# A nanobody against bacterial dihydroneopterin aldolase

The surface that this nanobody covered on bacterial dihydroneopterin aldolase consisted of a helix rich in glutamate and leucine, the loop leading into it, and the aromatic residues at the end of the chain.

Target sequence: MIKESRISIFVKSMRVNIRIGLHDFEKVAPQPVDVSVELFVGADYLKRVQAGGDVVDYAQIHDAVLAWEERDHVELIEAYLEELLGLGFGFQDVIAVRASISKPDIFEKAQGAGVEVFMRRADWF

Starting nanobody: EVQLVESGGGLVQTGDSLRLSCAASGSTSNIGVVAWFRQAPGKQRELVARVFRETQIYYADFAKVRFTISRDTAKQTVYLQMSSLRPEDTAVYYCAVRKYLLAYWGQGTQVTVSS

Structure prediction before any mutation:
């Protein structure tokens, strides 16, 4: 399947407590979510960084997600996913982003429920 | 749903300037991205310029010096100021917005630059 070596930069399963959801019971208190972001870079990434190019810095993703804990209530997961896509594609070397937000406590019998997006730069504007 | 209507296209000469306008209506709250694209005959549609969250502006290489994107949020209008136009800029120009994960497109406005 994969013909070339690939590099991605990521934050995986970051747990934060945020005010999110459409349901009235969700609007009374923060709930935990698990956030994952994977930034896919082109094959030339390492050569560009060694030549002095900008590093794709996962700390910027971490800090943005952590800051969500300070926000007022947001109804749709998709609003946060849009933010993650925008941040990821702000790095010129990123050619695709996978991002997910999952509510681990919403269903007792499920590990979680949420939304995941995979977006190529060609489909993002 | 969001409706987009472009205007300001037309026939101009090499070296002229044009300003394209895109009026947005409908459910315009929470539009996070506004952009202009163009499609020349026989070519794939390509991004010209984009504004993310009113602060991050990107221009394609061909547009960096000659084109300026701007947004008037009070009027719900997006502009593309084009200067020093060349025959290679001849295309249908499309306004686009993204609300969350959904993209909405205008009908396009023709720009023709004669030599």
């Amino acid at each position: 399947m994969i013909k070339e070596s690939r590099i991605s930069i990521f934050v995986k399963s970051m747990r934060v407590n945020i005010r999110i959801g459409l349901h009235d019971f969700e609007k009374v208190a923060p709930q935990p979510v698990d956030v994952s972001v994977e930034l896919f870079v082109g094959a030339d990434y390492l050569k560009r960084v060694q030549a002095g190019g900008d590093v794709v810095d996962y700390a910027q993703i971490h800090d943005a997600v952590l800051a969500w804990e300070e926000r007022d209530h947001v109804e749709l997961i998709e609003a946060y996913l849009e933010e993650l896509l925008g941040l990821g594609f702000g790095f010129q070397d990123v050619i695709a982003v996978r991002a997910s937000i999952s509510k681990p406590d919403i269903f007792e019998k499920a590990q979680g429920a949420g939304v995941e997006v995979f977006m190529r730069r060609a489909d993002w504007f | 749903e969001v409706q987009l209507v472009e205007s300001g296209g037309g026939l101009v000469q090499t070296g002229d300037s044009l300003r394209l306008s895109c009026a947005a209506s409908g459910s315009t709250s929470n539009i996070g991205v506004v952009a202009w694209f163009r499609q020349a005959p026989g070519k794939q549609r390509e991004l010209v310029a984009r504004v993310f969250r009113e602060t991050q502006i990107y221009y394609a290489d061909f547009a960096k010096v000659r084109f300026t994107i701007s947004r008037d949020t009070a009027k719900q209008t997006v502009y593309l100021q084009m200067s020093s136009l060349r025959p290679e800029d001849t295309a249908v120009y499309y306004c686009a917005v993204r609300k969350y994960l959904l993209a909405y497109w205008g009908q396009g406005t023709q720009v023709t630059v004669s030599s």

All structures and outcomes here were predicted by a structural model and, though plausible, have not been checked by experiment. Residues are numbered sequentially along each chain, without an antibody numbering scheme. Each round tested an edit on the parent, meaning the best design up to that point.

## CDR3 along the helix and the chain end

In round 1, p.Tyr100His came out behind in the prediction. The binder's Tyr100 had rested against target Leu76, Glu78 and Ala79, with its backbone hydrogen-bonded to target Glu82. The variant could not be placed reliably, so its contacts were unknown. The smaller, more polar histidine may have covered this partly nonpolar patch less well.

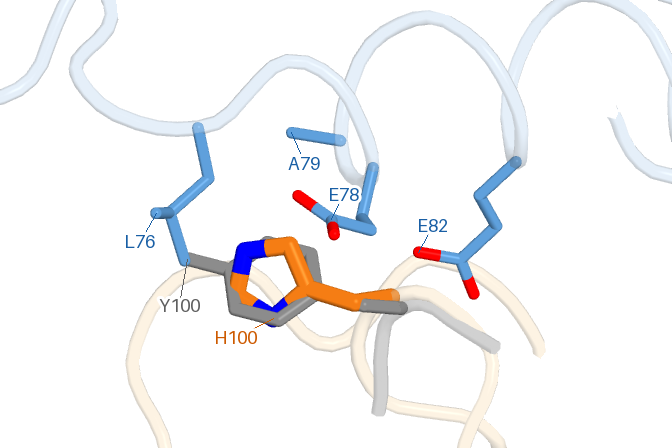
The p.Tyr100His edit, with the old side chain in gray, the new one in orange, and target Leu76, Glu78, Ala79 and Glu82 in blue. These views use one predicted model apiece and draw its polar contacts as dashes; the text goes by what most predictions agree on, which may be fewer bonds.

Round 2 tried p.Arg98His, and computed binding went down sharply. In the parent, Arg98 lay against target Trp124 and Phe125 and hydrogen-bonded to the backbone of target Asp123. No dependable complex emerged with histidine, which probably lacked the reach to combine aromatic packing with a polar contact at its tip.

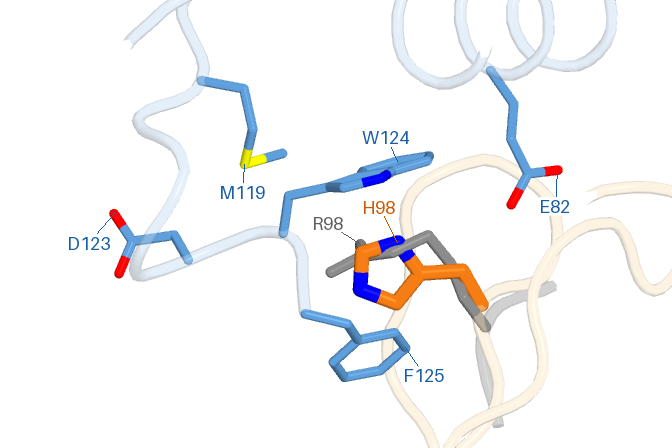
The p.Arg98His edit beside target Glu82, Asp123, Trp124 and Phe125.

With p.Leu101Tyr, round 3 underperformed badly in silico. The binder's Leu101 had nestled against Glu78 and Leu81 on the target helix. The model gave no trustworthy arrangement for the variant, suggesting that a long, rigid ring did not fit where the compact leucine had.

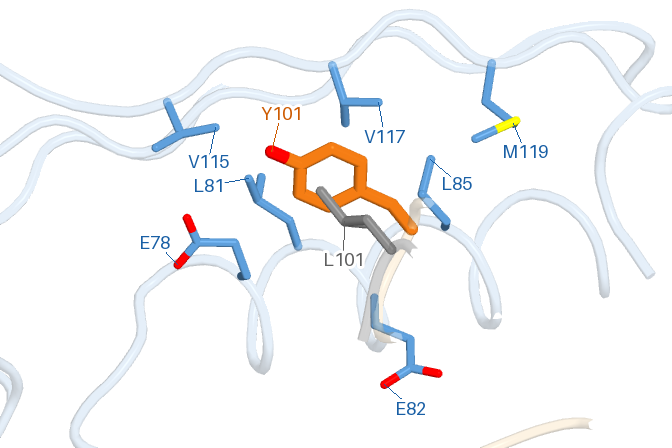
The p.Leu101Tyr edit among target Glu78, Leu81, Glu82, Leu85 and Val117.

The p.Arg98Ile variant of round 4 was predicted to bind worse. Its position on the target was uncertain. Isoleucine offered a nonpolar surface for target Trp124 and Phe125, but its short, branched side chain had nothing to replace arginine's hydrogen bond.

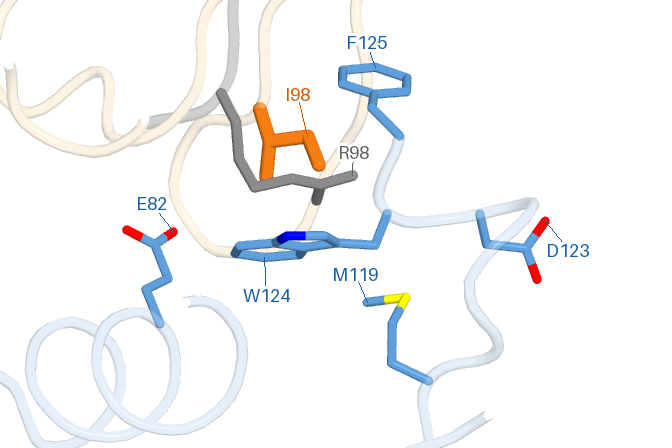
The p.Arg98Ile edit with target Glu82, Asp123, Trp124 and Phe125.

In round 5, p.Arg98Asn came out far behind in the prediction, again without a well-defined complex. Asparagine could donate hydrogen bonds, but was presumably too short to lie along the target's aromatic pair as arginine had. The starting design remained the parent.

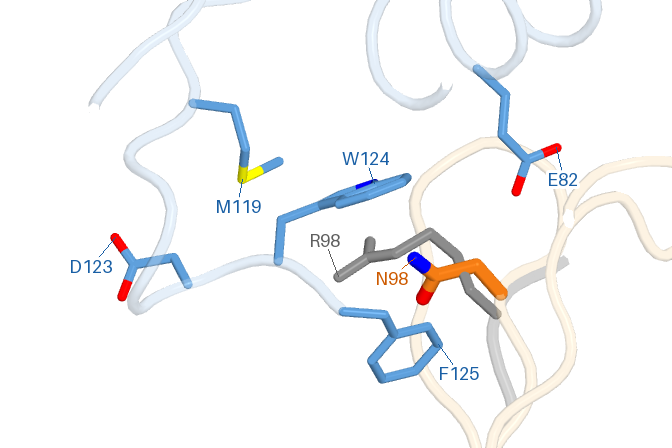
The p.Arg98Asn edit near target Glu82, Asp123, Trp124 and Phe125.

## CDR1 and CDR3 around target Glu82 and Phe125

Round 6 introduced p.Gly32Ser, and computed binding went up. Gly32 in CDR1 had only grazed target Glu82, whereas serine hydrogen-bonded to it. The binder's Arg98 also gained a salt bridge to Glu82 and gave up its bond to the target's Asp123 backbone. A small hydroxyl and a positive charge both suit a carboxylate, which likely explained the gain. Ser32 was carried forward.

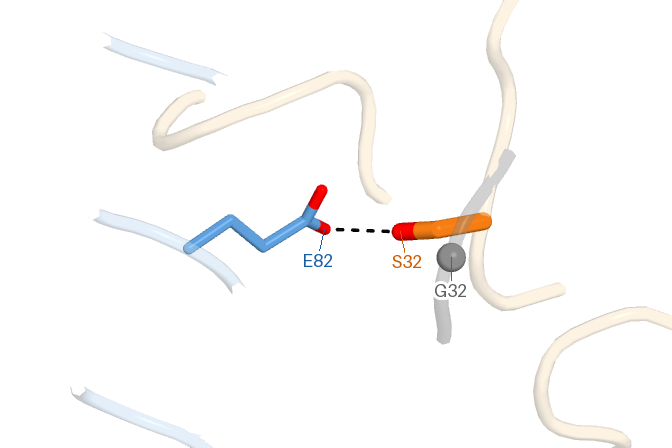
The p.Gly32Ser edit next to target Glu82.

In round 7, p.Arg98Met was expected to hurt severely. The parent's Arg98 now paired with target Glu82 while still lying against Trp124 and Phe125. The methionine variant could not be positioned with confidence. Because methionine is long and flexible but neutral, the result suggested that length could not substitute for arginine's charged tip.

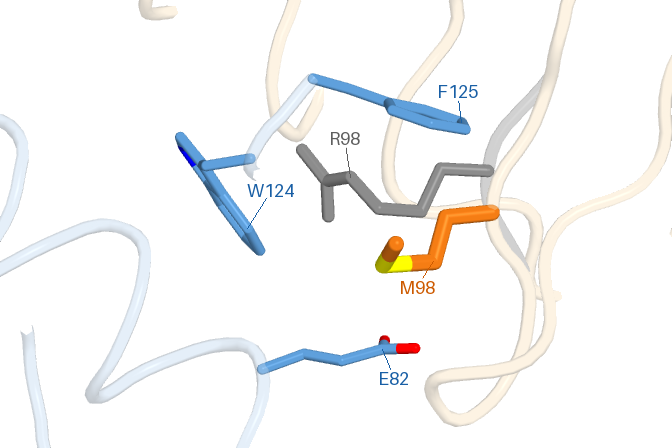
The p.Arg98Met edit with target Glu82, Trp124 and Phe125.

Round 8 repeated p.Leu101Tyr on the Ser32 parent, and the variant was predicted to bind much worse. Here the binder's Leu101 had touched target Glu78, Leu81, Glu82 and Val117. Tyrosine again left the complex unresolved, consistent with a site too confined for the ring.

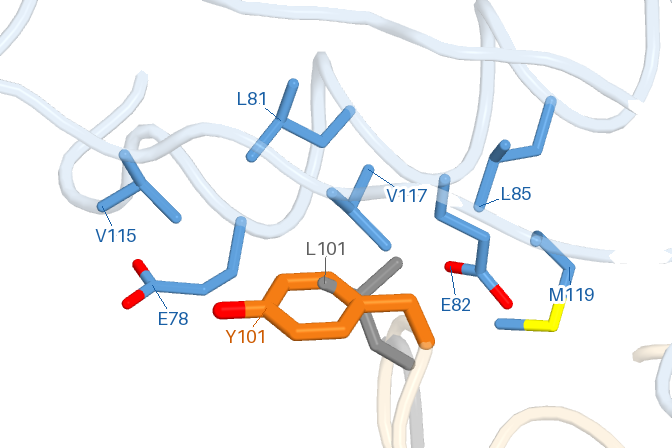
The p.Leu101Tyr edit surrounded by target Glu78, Leu81, Glu82, Val117 and Met119.

The p.Val33Met edit of round 9 underperformed in silico. Val33 in CDR1 had contacted target Phe125, and methionine reached Trp124 as well. The binder's Arg50 gained packing against target Phe125, and its Phe52 against target Glu82 and Trp124. However, the salt bridge from binder Arg98 to Glu82 disappeared, a loss that may have outweighed the added packing.

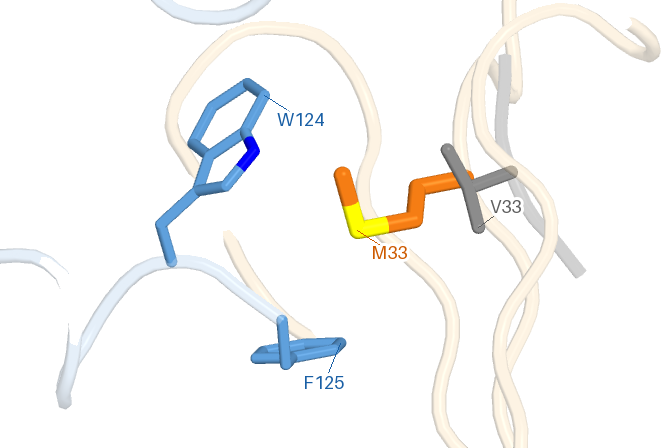
The p.Val33Met edit beside target Trp124 and Phe125.

Computed binding went down with p.Val33Leu in round 10. Leucine met target Phe125 just as valine had, and the binder's Arg53 gained a salt bridge to target Glu82. These contacts did not explain the decline.

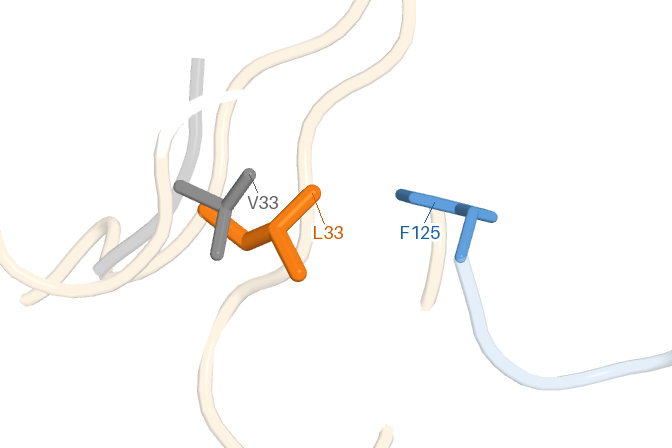
The p.Val33Leu edit next to target Phe125.

In round 11, p.Tyr100Trp fell far behind the parent in the prediction. Tyrosine had covered target Leu76, Glu78 and Ala79, but no reliable placement was found with tryptophan. Its fused rings may have been too bulky for the start of the helix. The parent still carried only p.Gly32Ser.

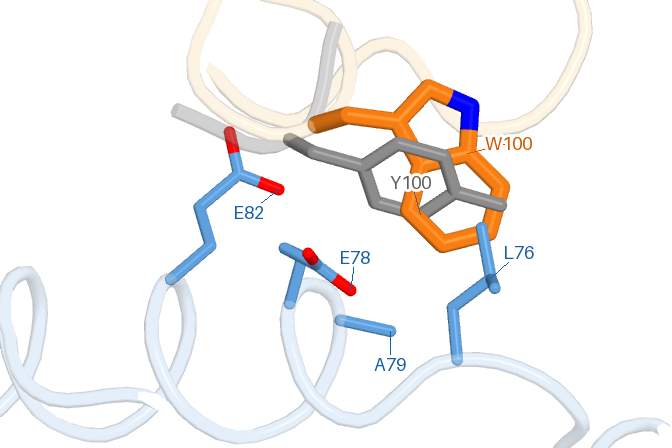
The p.Tyr100Trp edit near target Leu76, Glu78, Ala79 and Glu82.

## CDR2 and CDR1 between the helix and target Trp124

Round 12 tested p.Arg50Tyr, which outperformed the parent in silico. Arg50 in CDR2 had made only glancing contact with target Phe125, while tyrosine settled against target Trp124. The nanobody shifted, bringing its Phe52 onto target Glu83, Gly86 and Leu87 and taking its Ala103 off Phe125. Both the aromatic pairing and the wider coverage of the helix may have contributed. Tyr50 joined Ser32 in the parent.

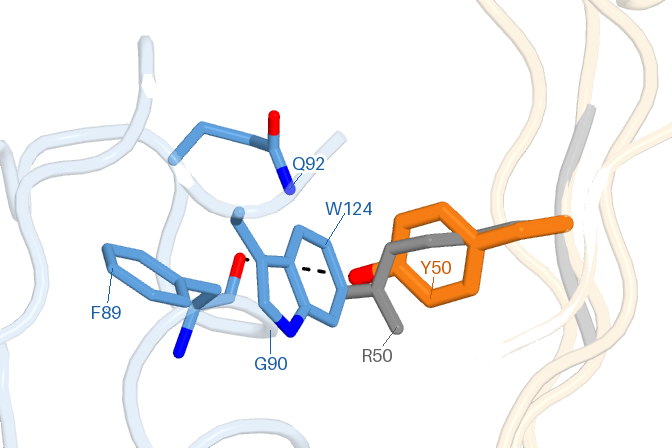
The p.Arg50Tyr edit, with the old binder laid onto the new pose, near target Phe89, Gly90, Gln92 and Trp124.

With p.Phe52Tyr in round 13, computed binding dropped steeply. The binder's Phe52 had lain over target Glu83, Gly86 and Leu87, where the glycine left room for a ring close to the helix. The variant had no convincing bound structure. Its added hydroxyl might have clashed there or been buried without a partner.

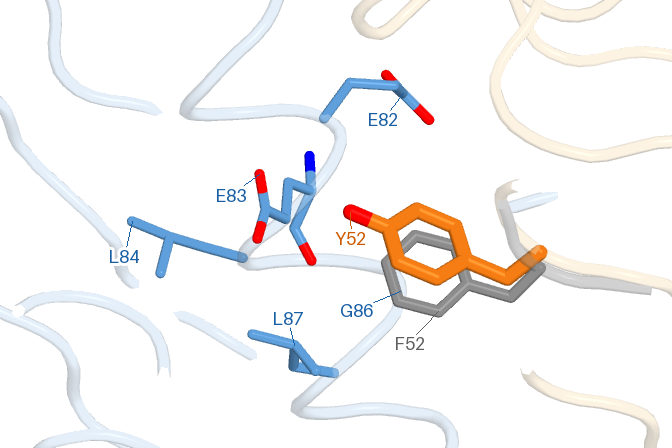
The p.Phe52Tyr variant laid onto the earlier design's pose, with target Glu82, Glu83, Gly86 and Leu87.

The p.Val33Asn edit in round 14 was expected to hurt greatly. Asparagine kept valine's contact with target Phe125 and added a hydrogen bond to its backbone. The binder's Tyr50 gained a hydrogen bond to target Trp124 and contact with Phe125, and its Arg53 no longer sat near the like charge of target Arg71. Against this, binder Phe52 traded target Glu83 and Leu87 for Glu82. Disturbed helix packing and the cost of burying an amide could have outweighed the new bonds.

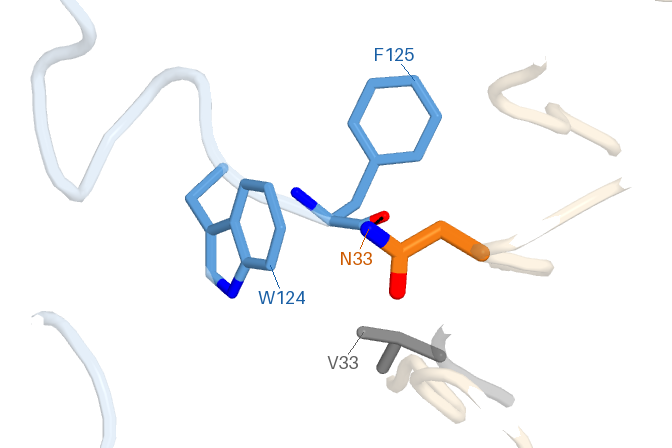
The p.Val33Asn edit with target Trp124 and Phe125.

## The rim near target Leu76 and Arg71

In round 15, the p.Tyr100Met variant was predicted to bind better. Methionine touched the same target residues as tyrosine, namely Leu76, Glu78 and Ala79, so the contacts alone did not account for the gain. Given the histidine and tryptophan results, a flexible nonpolar chain may have followed this surface more closely than the rings did. Met100 was kept.

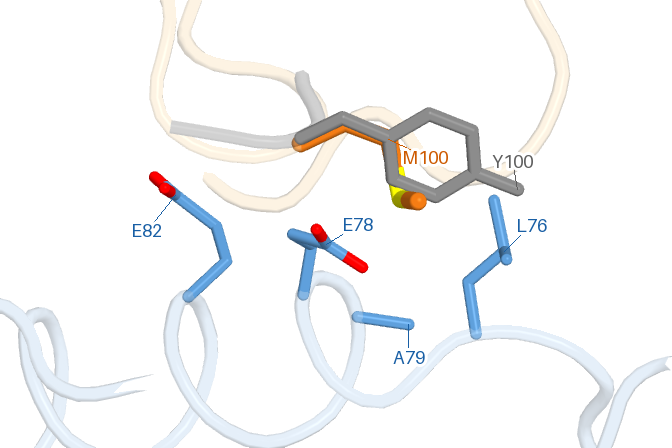
The p.Tyr100Met edit beside target Leu76, Glu78, Ala79 and Glu82.

Round 16 brought p.Arg53Gly, which came out ahead in the prediction. Arg53 in CDR2 had leaned on target Glu83 and formed a salt bridge with it, but also sat close to target Arg71. Glycine made no lasting target contact, and the binder's Ala103 returned to target Phe125. Relief of charge repulsion, perhaps with extra loop freedom, appeared to be worth more than the salt bridge. Gly53 was retained.

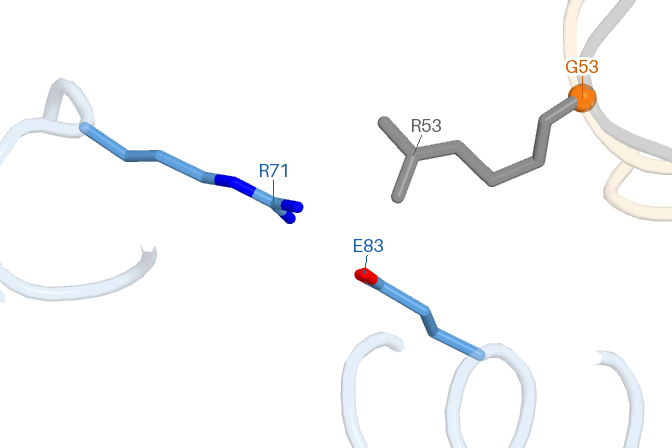
The p.Arg53Gly edit near target Arg71 and Glu83.

## The interface as a whole

The best design carried p.Gly32Ser/p.Arg50Tyr/p.Arg53Gly/p.Tyr100Met. It was predicted to bind far better than the starting nanobody, and its interface was modelled with confidence.

Final sequence: EVQLVESGGGLVQTGDSLRLSCAASGSTSNISVVAWFRQAPGKQRELVAYVFGETQIYYADFAKVRFTISRDTAKQTVYLQMSSLRPEDTAVYYCAVRKMLLAYWGQGTQVTVSS

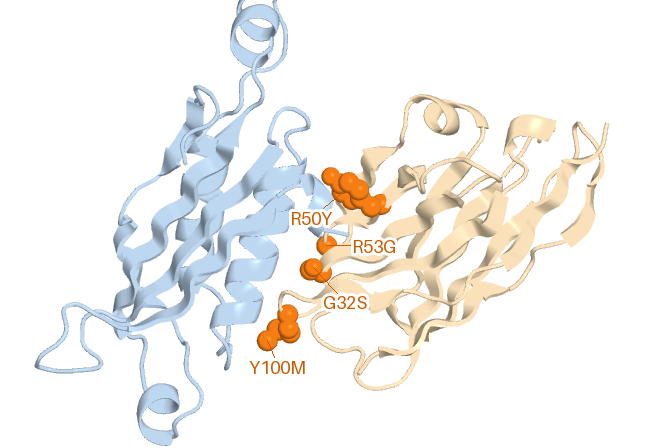
The whole final complex, with the target in pale blue, the binder in pale orange and the side chains that differ from the start as orange spheres.

The predictions favored a binder that enclosed target Phe125 with nonpolar side chains, here Val33, Ala35, Phe37, Ala96, Ala103 and Trp105, and set the aromatic Tyr50 against target Trp124. They also favored polar partners for target Glu82, supplied by Ser32, Arg98 and the backbone of Leu101. The long, positive Arg98 linked that glutamate to the aromatic pair, and every replacement tried lowered computed binding.

Along the helix, the preferred binder side chains were nonpolar: flexible methionine at 100, compact leucine at 101 and phenylalanine at 52. The predictions argued against tyrosine at 52 or 101, histidine or tryptophan at 100, longer or polar replacements for Val33, and arginine at 53 beside target Arg71. Added contacts alone did not ensure better predicted binding, particularly when the salt bridge to Glu82 or the packing on the helix was given up in exchange.